Q: The target is an archaeal ENT domain-containing protein: MPTPRSPDLDRLEVFRSTVEVMLTDGVLTREEKRLAIRLATALELKEEQPAQAYAAVENGDPLPEGEPIDHDEQREAYGKVAAVALLNASLSRDEFRVLEHLRHVMGITPEEHADFLGQAEELARLRLSDPKAIERVRETITDLSTIVFSRRDRA

The starting minibinder is: SKLARELFAAGLSPDPGHLTLDYRYARQLDRIEEKYDAAKGERERDEARREMMEAFRETLEAIA

The predicted pose of the binder on its target:
């Protein structure tokens, strides 16, 4: 039986819910802002939409309906965000939480997640000349997979 | 590229109220990076680098 395709999502709502996750611990850090902006780029949001979503989370301001994002576009967006997060050769606890949220919202399977991380590891080998940086990326990938799927088991 | 990544990080405002400006800057750098990656020779790559530096200066002035 083929894996069901994810339903269309509202790209602006995906961004809003991710900002909500980022703000759980208080104000947006510079690192979280960097990742939020990369997500906004990957979702191809309109110029004013990130600020609108932030205001909706922070102040309860209204948020209009955004454009749809289909199954394939969701995977492309996730892959871009994951690659950006991993190529810094370090992944903070907040970045792990963001990627976990995106996988949940987009219905990314464990198999798909492993494929994305394999691609990111290969890209790191091509871009990074320092063996210690490459090893840190590998360790981050292992930790990310372990942490993400371990939380599922607690339910 | 490395230059675009460094300029993006350096130009980010710490103020969440500047999110629209930060996003505009990121999109601008991405467009210029596409030009850089598609360039056929060093002259076009130099032009893209100059465009990145100009975008960086404009963003800092808008924040100030």
């Amino acid at each position: 039986m083929p894996t069901p395709r994810s339903p269309d999502l509202d790209r602006l709502e995906v961004f809003r819910s991710t900002v909500e996750v980022m703000l759980t611990d208080g104000v947006l850090t510079r690192e979280e802002k960097r990742l939020a902006i990369r997500l906004a780029t990957a979702l191809e949001l309109k110029e004013e939409q990130p600020a609108q979503a932030y205001a909706a989370v922070e102040n309860g301001d209204p948020l209009p309906e955004g454009e749809p994002i289909d199954h394939d576009e969701q995977r492309e967006a996730y892959g871009k965000v994951a690659a950006v997060a991993l190529l810094n050769a370090s992944l903070s606890r907040d970045e792990f939480r963001v990627l976990e949220h995106l996988r949940h919202v987009m219905g990314i399977t464990p198999e798909e997640h492993a494929d994305f991380l394999g691609q990111a590891e290969e890209l790191a080998r091509l871009r990074l000349s320092d063996p210690k940086a490459i090893e840190r990326v590998r360790e981050t990938i292992t930790d990310l997979s372990t942490i993400v799927f371990s939380r599922r088991d607690r339910a | 590229s490395k230059l675009a990544r460094e300029l993006f990080a350096a130009g980010l405002s710490p103020d969440p109220g500047h999110l629209t400006l930060d996003y505009r800057y990121a999109r601008q750098l991405d467009r210029i990076e596409e030009k850089y990656d598609a360039a056929k020779g060093e002259r076009e790559r130099d032009e893209a680098r100059r465009e990145m530096m100009e975008a960086f200066r404009e963003t800092l002035e808008a924040i100030a």

A: All structures and effects here are computed, by comparing predicted interfaces, and none is measured.

Q: Binder Ala26, in helix 2, grazes target Ile37. Would A26L help or hurt the interaction?

A: Hurt, the prediction says, so the starting design remains the current lead. No reliable pose emerges; leucine's bulk may disturb the fit nearby.

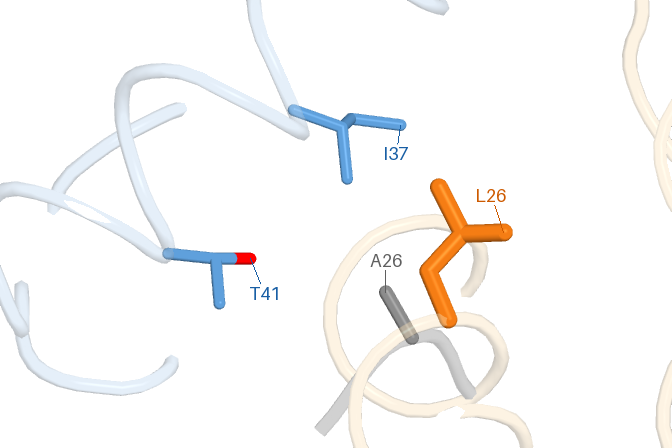
A26L near target Ile37 and Thr41, with the old side chain gray, the new one orange and target residues blue. Only one of the repeated predictions is pictured each time, with dashes for its possible hydrogen bonds; a bond that most other predictions lack is treated as absent in the text.

Q: Binder Pro16 rests against target Tyr54. If built, would the P16A mutant beat the current lead?

A: Probably not; it is predicted to fall short. Its placement is uncertain, perhaps because alanine offers the aromatic ring less surface.

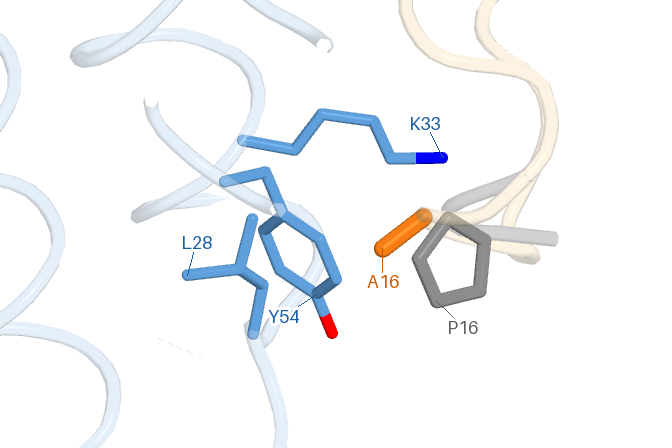
P16A beside target Lys33 and Tyr54.

Q: Binder Leu19 nestles among target Lys33, Ile37, Pro50 and Tyr54. What does L19A do to affinity?

A: It sharply lowers predicted affinity. No convincing complex forms, likely because alanine leaves a hydrophobic patch unfilled.

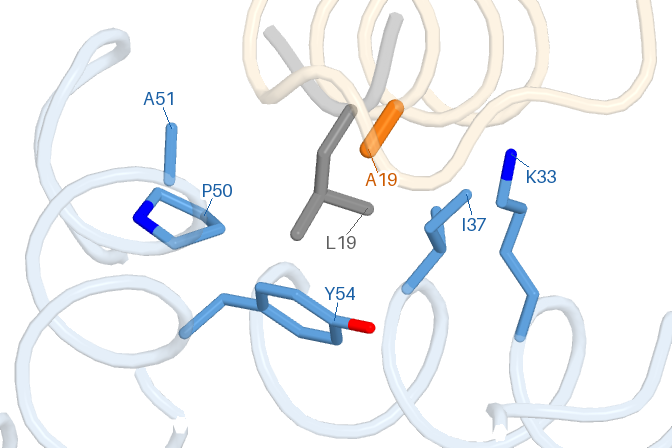
L19A overlaid on the earlier pose, with target Lys33, Ile37, Pro50 and Tyr54.

Q: Binder Thr20 hydrogen-bonds to target Glu48, while Pro16 meets target Tyr54. What is the consequence of P16A+T20Y?

A: Improvement, as modelled, making this the current lead. The new Tyr20 lies against target Glu47, Glu48 and Ala51, while Ala16 makes only light contact. The pose shifts: binder Ser13 hydrogen-bonds to target Glu58, and binder Phe8 and Leu12 leave target Arg34. Since P16A alone loses ground, tyrosine's broad surface probably supplies the gain.

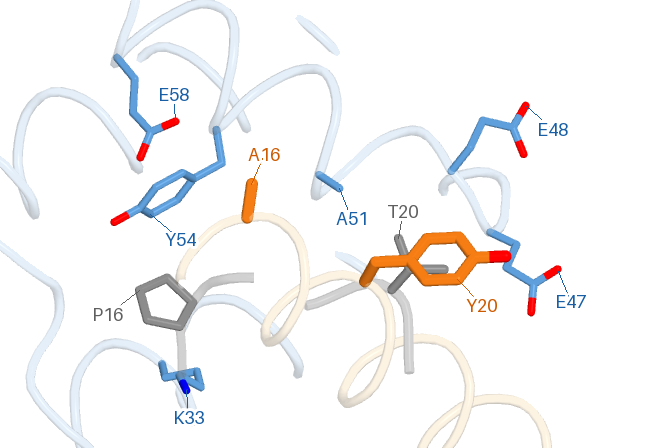
P16A+T20Y with target Glu47, Glu48, Ala51 and Tyr54.

Q: Binder Arg24 leans on target Glu47. Is R24N expected to enhance or reduce affinity?

A: It is expected to reduce it. Asparagine hydrogen-bonds to that glutamate's backbone and binder Arg27 gains a salt bridge to it, so the contacts don't explain the loss.

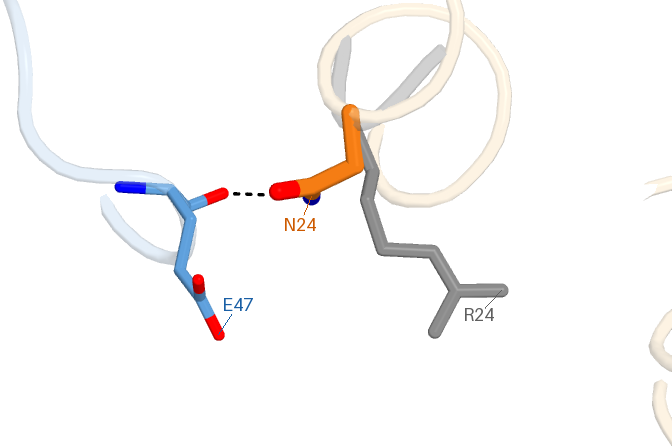
R24N beside target Glu47.

Q: Binder Tyr23 hydrogen-bonds to the backbone of target Ala40 and Leu45, Leu19 and Tyr20 provide packing, and Asp30 brushes target Thr41. Would L19V+Y20R+Y23R+D30Q help or hurt?

A: It is predicted to hurt badly, leaving no dependable pose. Losing both aromatic rings and shortening the leucine plausibly strips the interface, though no single substitution can be blamed.

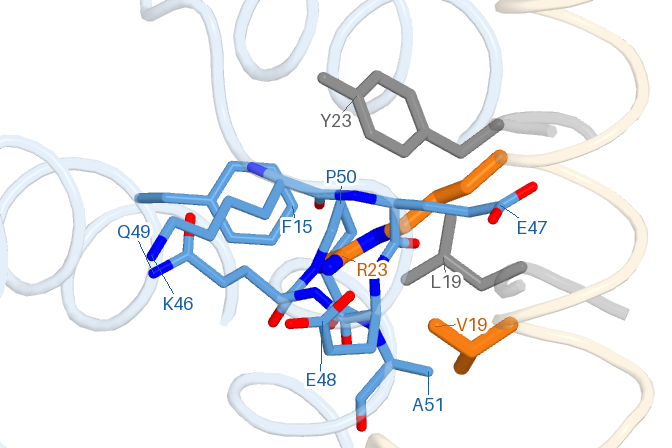
L19V and Y23R overlaid on the earlier pose, with target Glu47, Glu48 and Pro50.

Q: Binder Tyr23 also presses against target Thr41, Glu47 and Pro50. Would Y23V alone beat the current lead?

A: Probably not; it falls far short in the prediction, with no settled pose. Valine lacks both the ring and the hydroxyl that presumably reaches the target backbone.

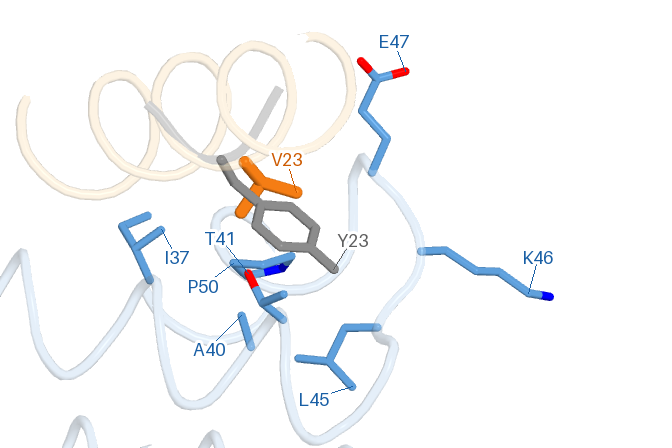
Y23V overlaid on the earlier pose, with target Ala40, Thr41, Leu45 and Pro50.

Q: Binder Leu19 now contacts target Pro50 and Tyr54, and Arg27 contacts target Glu47. What does L19F+R27K do to affinity?

A: Computed affinity drops steeply, and the binder cannot be placed reliably. Phenylalanine may be too bulky here, although the lysine could contribute.

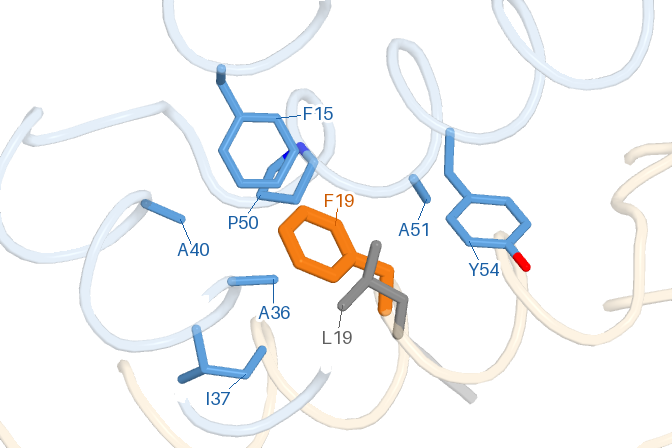
L19F overlaid on the earlier pose, with target Ile37, Pro50 and Tyr54.

Q: Binder Asp15 touches target Tyr54, near the like charge of target Glu58. A verdict on D15N?

A: Decline, in predicted binding. Asparagine keeps the packing and removes the like-charge pairing, so the contacts leave this unexplained.

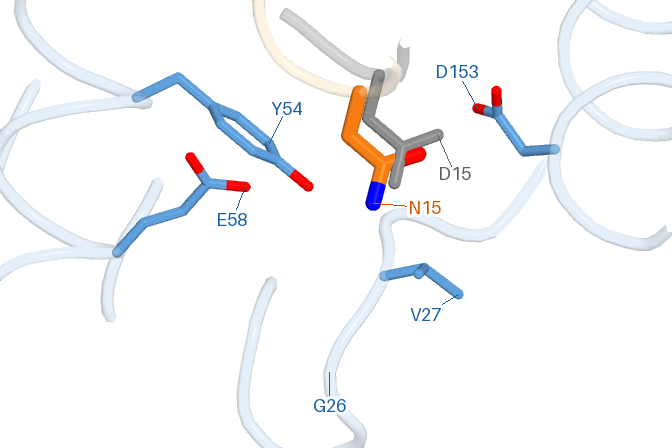
D15N near target Tyr54 and Glu58, with the old binder overlaid on the new pose.

Q: Binder Ala16 skims target Ala51, Tyr54 and Glu58, and Tyr20 covers target Glu47, Glu48 and Ala51. Should A16I+Y20T enhance or reduce affinity?

A: A large reduction is expected. No clear pose appears, suggesting that isoleucine cannot make up for the missing ring.

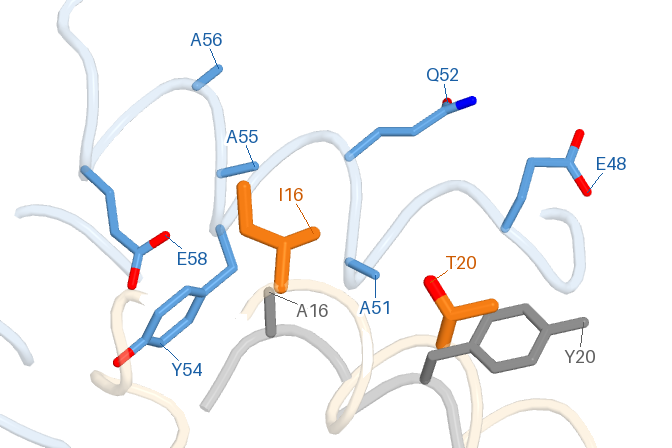
A16I+Y20T overlaid on the earlier pose, with target Glu48, Ala51 and Tyr54.

Q: A16P+H18Q+Y20T+E58D restores the binder's original Pro16 and Thr20. It also replaces His18, which grazes target Lys33, and the binder's own Glu58, which has no steady contact. Help or hurt?

A: Hurt, and greatly, by prediction. The pose is unresolved, again consistent with a need for binder Tyr20, though the substitutions aren't separated.

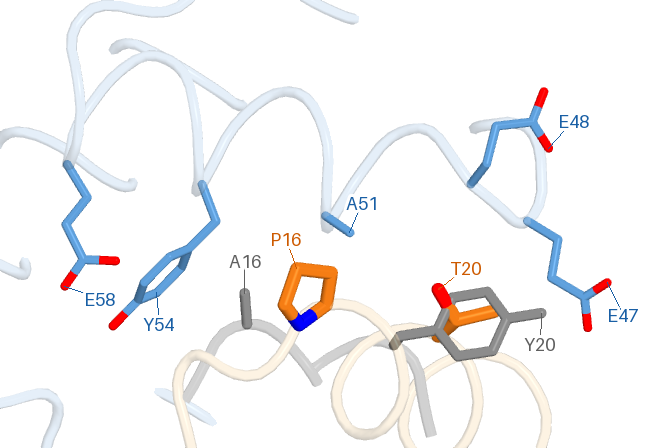
A16P and Y20T with target Glu47, Glu48, Ala51 and Tyr54.

Q: Binder Gly17, in helix 2, makes no lasting target contact. Would the G17R mutant beat the current lead?

A: Most likely, yes; it is predicted to bind better and is carried forward. Arginine makes no steady contact either, but may stabilize the helix relative to flexible glycine. Elsewhere, binder Arg5 gains a salt bridge to target Glu47, binder Phe8 meets target Glu48 and Ala51, and binder Tyr20 leaves that alanine.

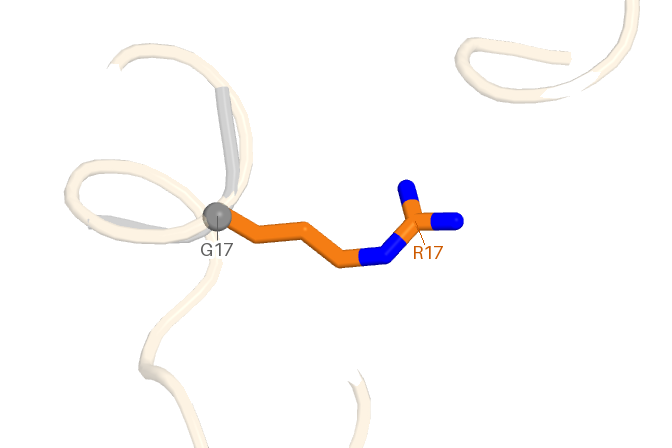
G17R, with no target residue close enough to draw.

Q: Binder Leu7, in helix 1, has no steady contact, while Arg24 lies against target Glu47. What does L7K+R24Y do to affinity?

A: It lowers modelled affinity. Tyrosine still touches the glutamate, but the pose shifts and binder Arg5 and Arg27 lose their salt bridges to it, a plausible cost.

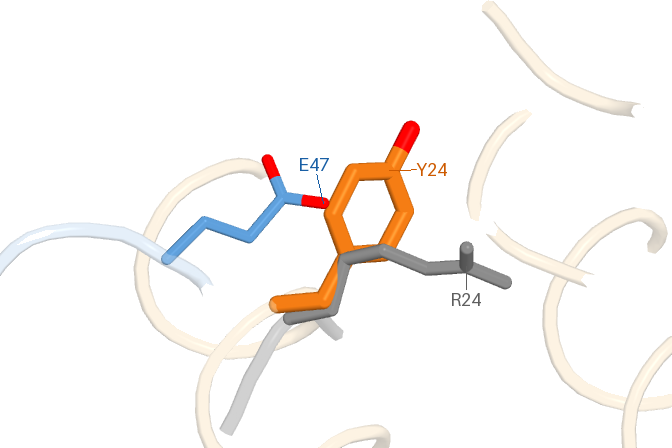
R24Y beside target Glu47, with the old binder overlaid on the new pose.

Q: Binder Arg5 pairs with target Glu47, and Leu19 meets target Ile37, Pro50 and Tyr54. A verdict on R5Q+L19I?

A: Decline, as computed. Glutamine trades the salt bridge for a hydrogen bond, isoleucine misses target Ile37, and the shifted pose breaks binder Asp22's bridge to target Lys33. Either substitution could be responsible.

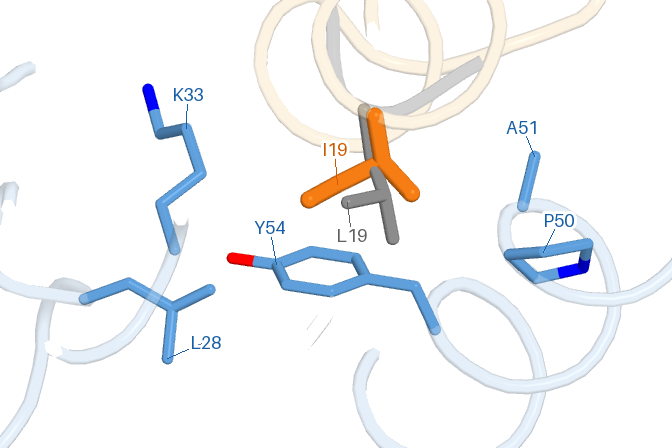
L19I near target Lys33, Pro50 and Tyr54, with the old binder overlaid on the new pose.

Q: Binder Ala16 rests on target Tyr54, while binder Leu19, Asp22 and, faintly, Ala26 touch target Ile37. Is A16M+L19F+D22W+A26V expected to enhance or reduce affinity?

A: It is expected to reduce it severely, with no trustworthy pose. Enlarging all these side chains probably crowds the interface, and tryptophan cannot form the salt bridge to target Lys33.

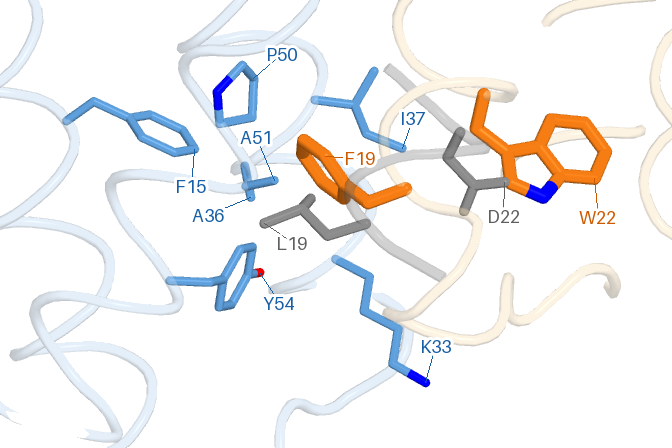
L19F and D22W with target Lys33, Ile37, Pro50 and Tyr54.

Q: Binder Phe8 contacts target Glu48, Ala51 and Gln52, Asp15 meets target Tyr54, His18 brushes target Lys33, and Phe56 in helix 3 has no steady contact. Would F8R+D15P+H18R+F56R help or hurt?

A: Help, according to the prediction, and it becomes the current lead. Binder Pro15 sits against target Tyr54, Arg18 nears the like charge of target Lys33, and neither Arg8 nor Arg56 holds a contact. In the shifted pose, binder Arg24 takes over from Arg5 in bridging to target Glu47, and binder Tyr20 regains target Ala51. Proline may suit the helix's start, but no substitution can be credited alone.

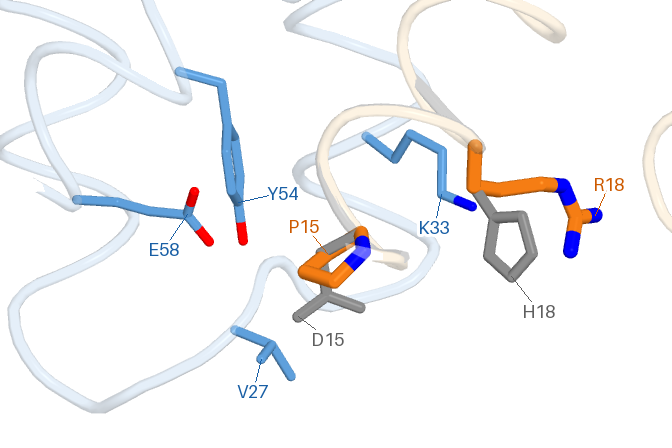
D15P and H18R with target Lys33, Tyr54 and Glu58.

Q: With binder Pro15 on target Tyr54 and Arg18 near target Lys33, would P15D+R18M beat the current lead?

A: Probably not; its predicted binding is weaker. The pose moves, with aspartate still on the tyrosine and methionine just reaching the lysine. Nonpolar proline may be the better partner for the ring, but either change could matter.

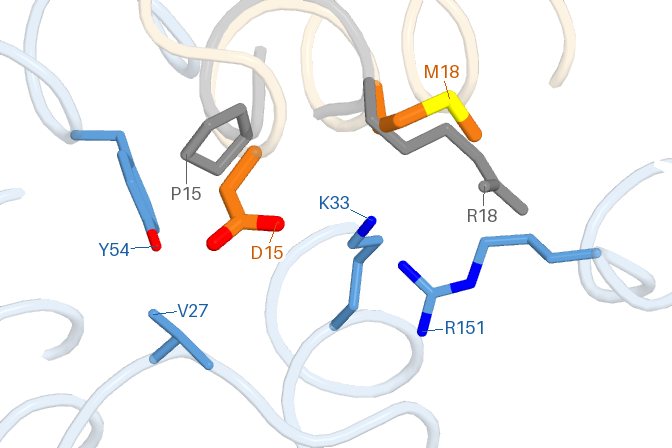
P15D+R18M near target Lys33 and Tyr54, with the old binder overlaid on the new pose.

Q: Binder Ala26 still only grazes target Ile37. What does A26L do to affinity in this background?

A: It lowers predicted affinity again. Leucine now packs against target Ile37, but binder Tyr23 loses that contact and binder Tyr20 loses a hydrogen bond to target Glu47. The added bulk seems to displace more useful interactions.

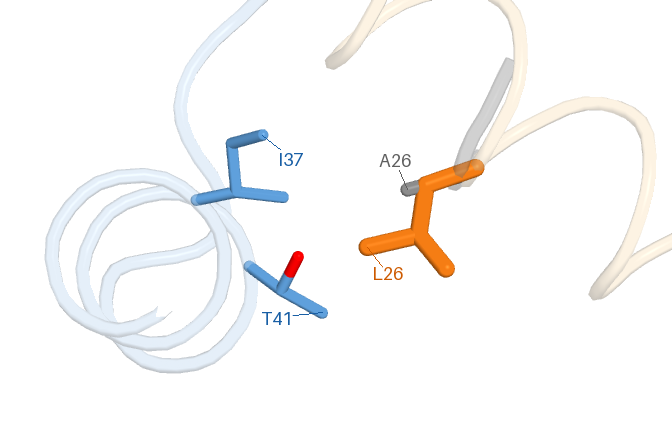
A26L beside target Ile37 and Thr41.

Q: Binder Arg18 sits near target Lys33, and binder Glu33 has no steady contact. A verdict on R18Q+E33Q?

A: Decline, by prediction. The pose shifts and binder Gln18 scarcely reaches the lysine. Removing a like-charge pairing might be expected to help, so the contacts offer no explanation.

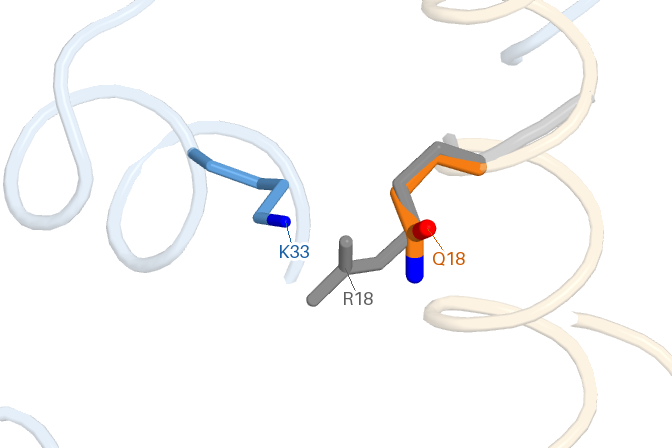
R18Q beside target Lys33, with the old binder overlaid on the new pose.

Q: Which design comes out best overall?

A: The one carrying F8R+D15P+P16A+G17R+H18R+T20Y+F56R, which has a confidently modelled interface and is predicted to bind far better than the start: SKLARELRAAGLSPPARRLYLDYRYARQLDRIEEKYDAAKGERERDEARREMMEARRETLEAIA

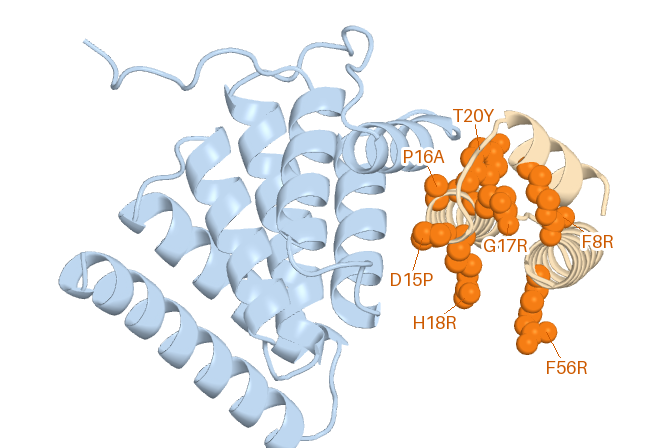
The final complex, with the target pale blue, the binder pale orange and side chains that differ from the start as orange spheres.

Q: What does this target want from a binder?

A: The predictions favor an interface carried by helix 2. Binder Leu19 fits against target Pro50 and Tyr54, Tyr20 covers target Glu47, Glu48 and Ala51, and Tyr23 combines packing with hydrogen bonds to the backbone of target Ala40 and Leu45.

Around that core, they favor an acidic binder Asp22 facing target Lys33, a basic Arg24 facing target Glu47, and compact Pro15 and Ala16 against target Tyr54. Arginine beats glycine at binder position 17 without a steady contact, while support for binder Pro15, Ala16, Arg18 and Asp22 comes only from combined substitutions.

They disfavor shrinking binder Leu19, losing either tyrosine, or putting leucine at position 26, and every mutant with another hydrophobic residue at position 19 also falls behind. An added contact or a removed like charge does not by itself mean better predicted binding.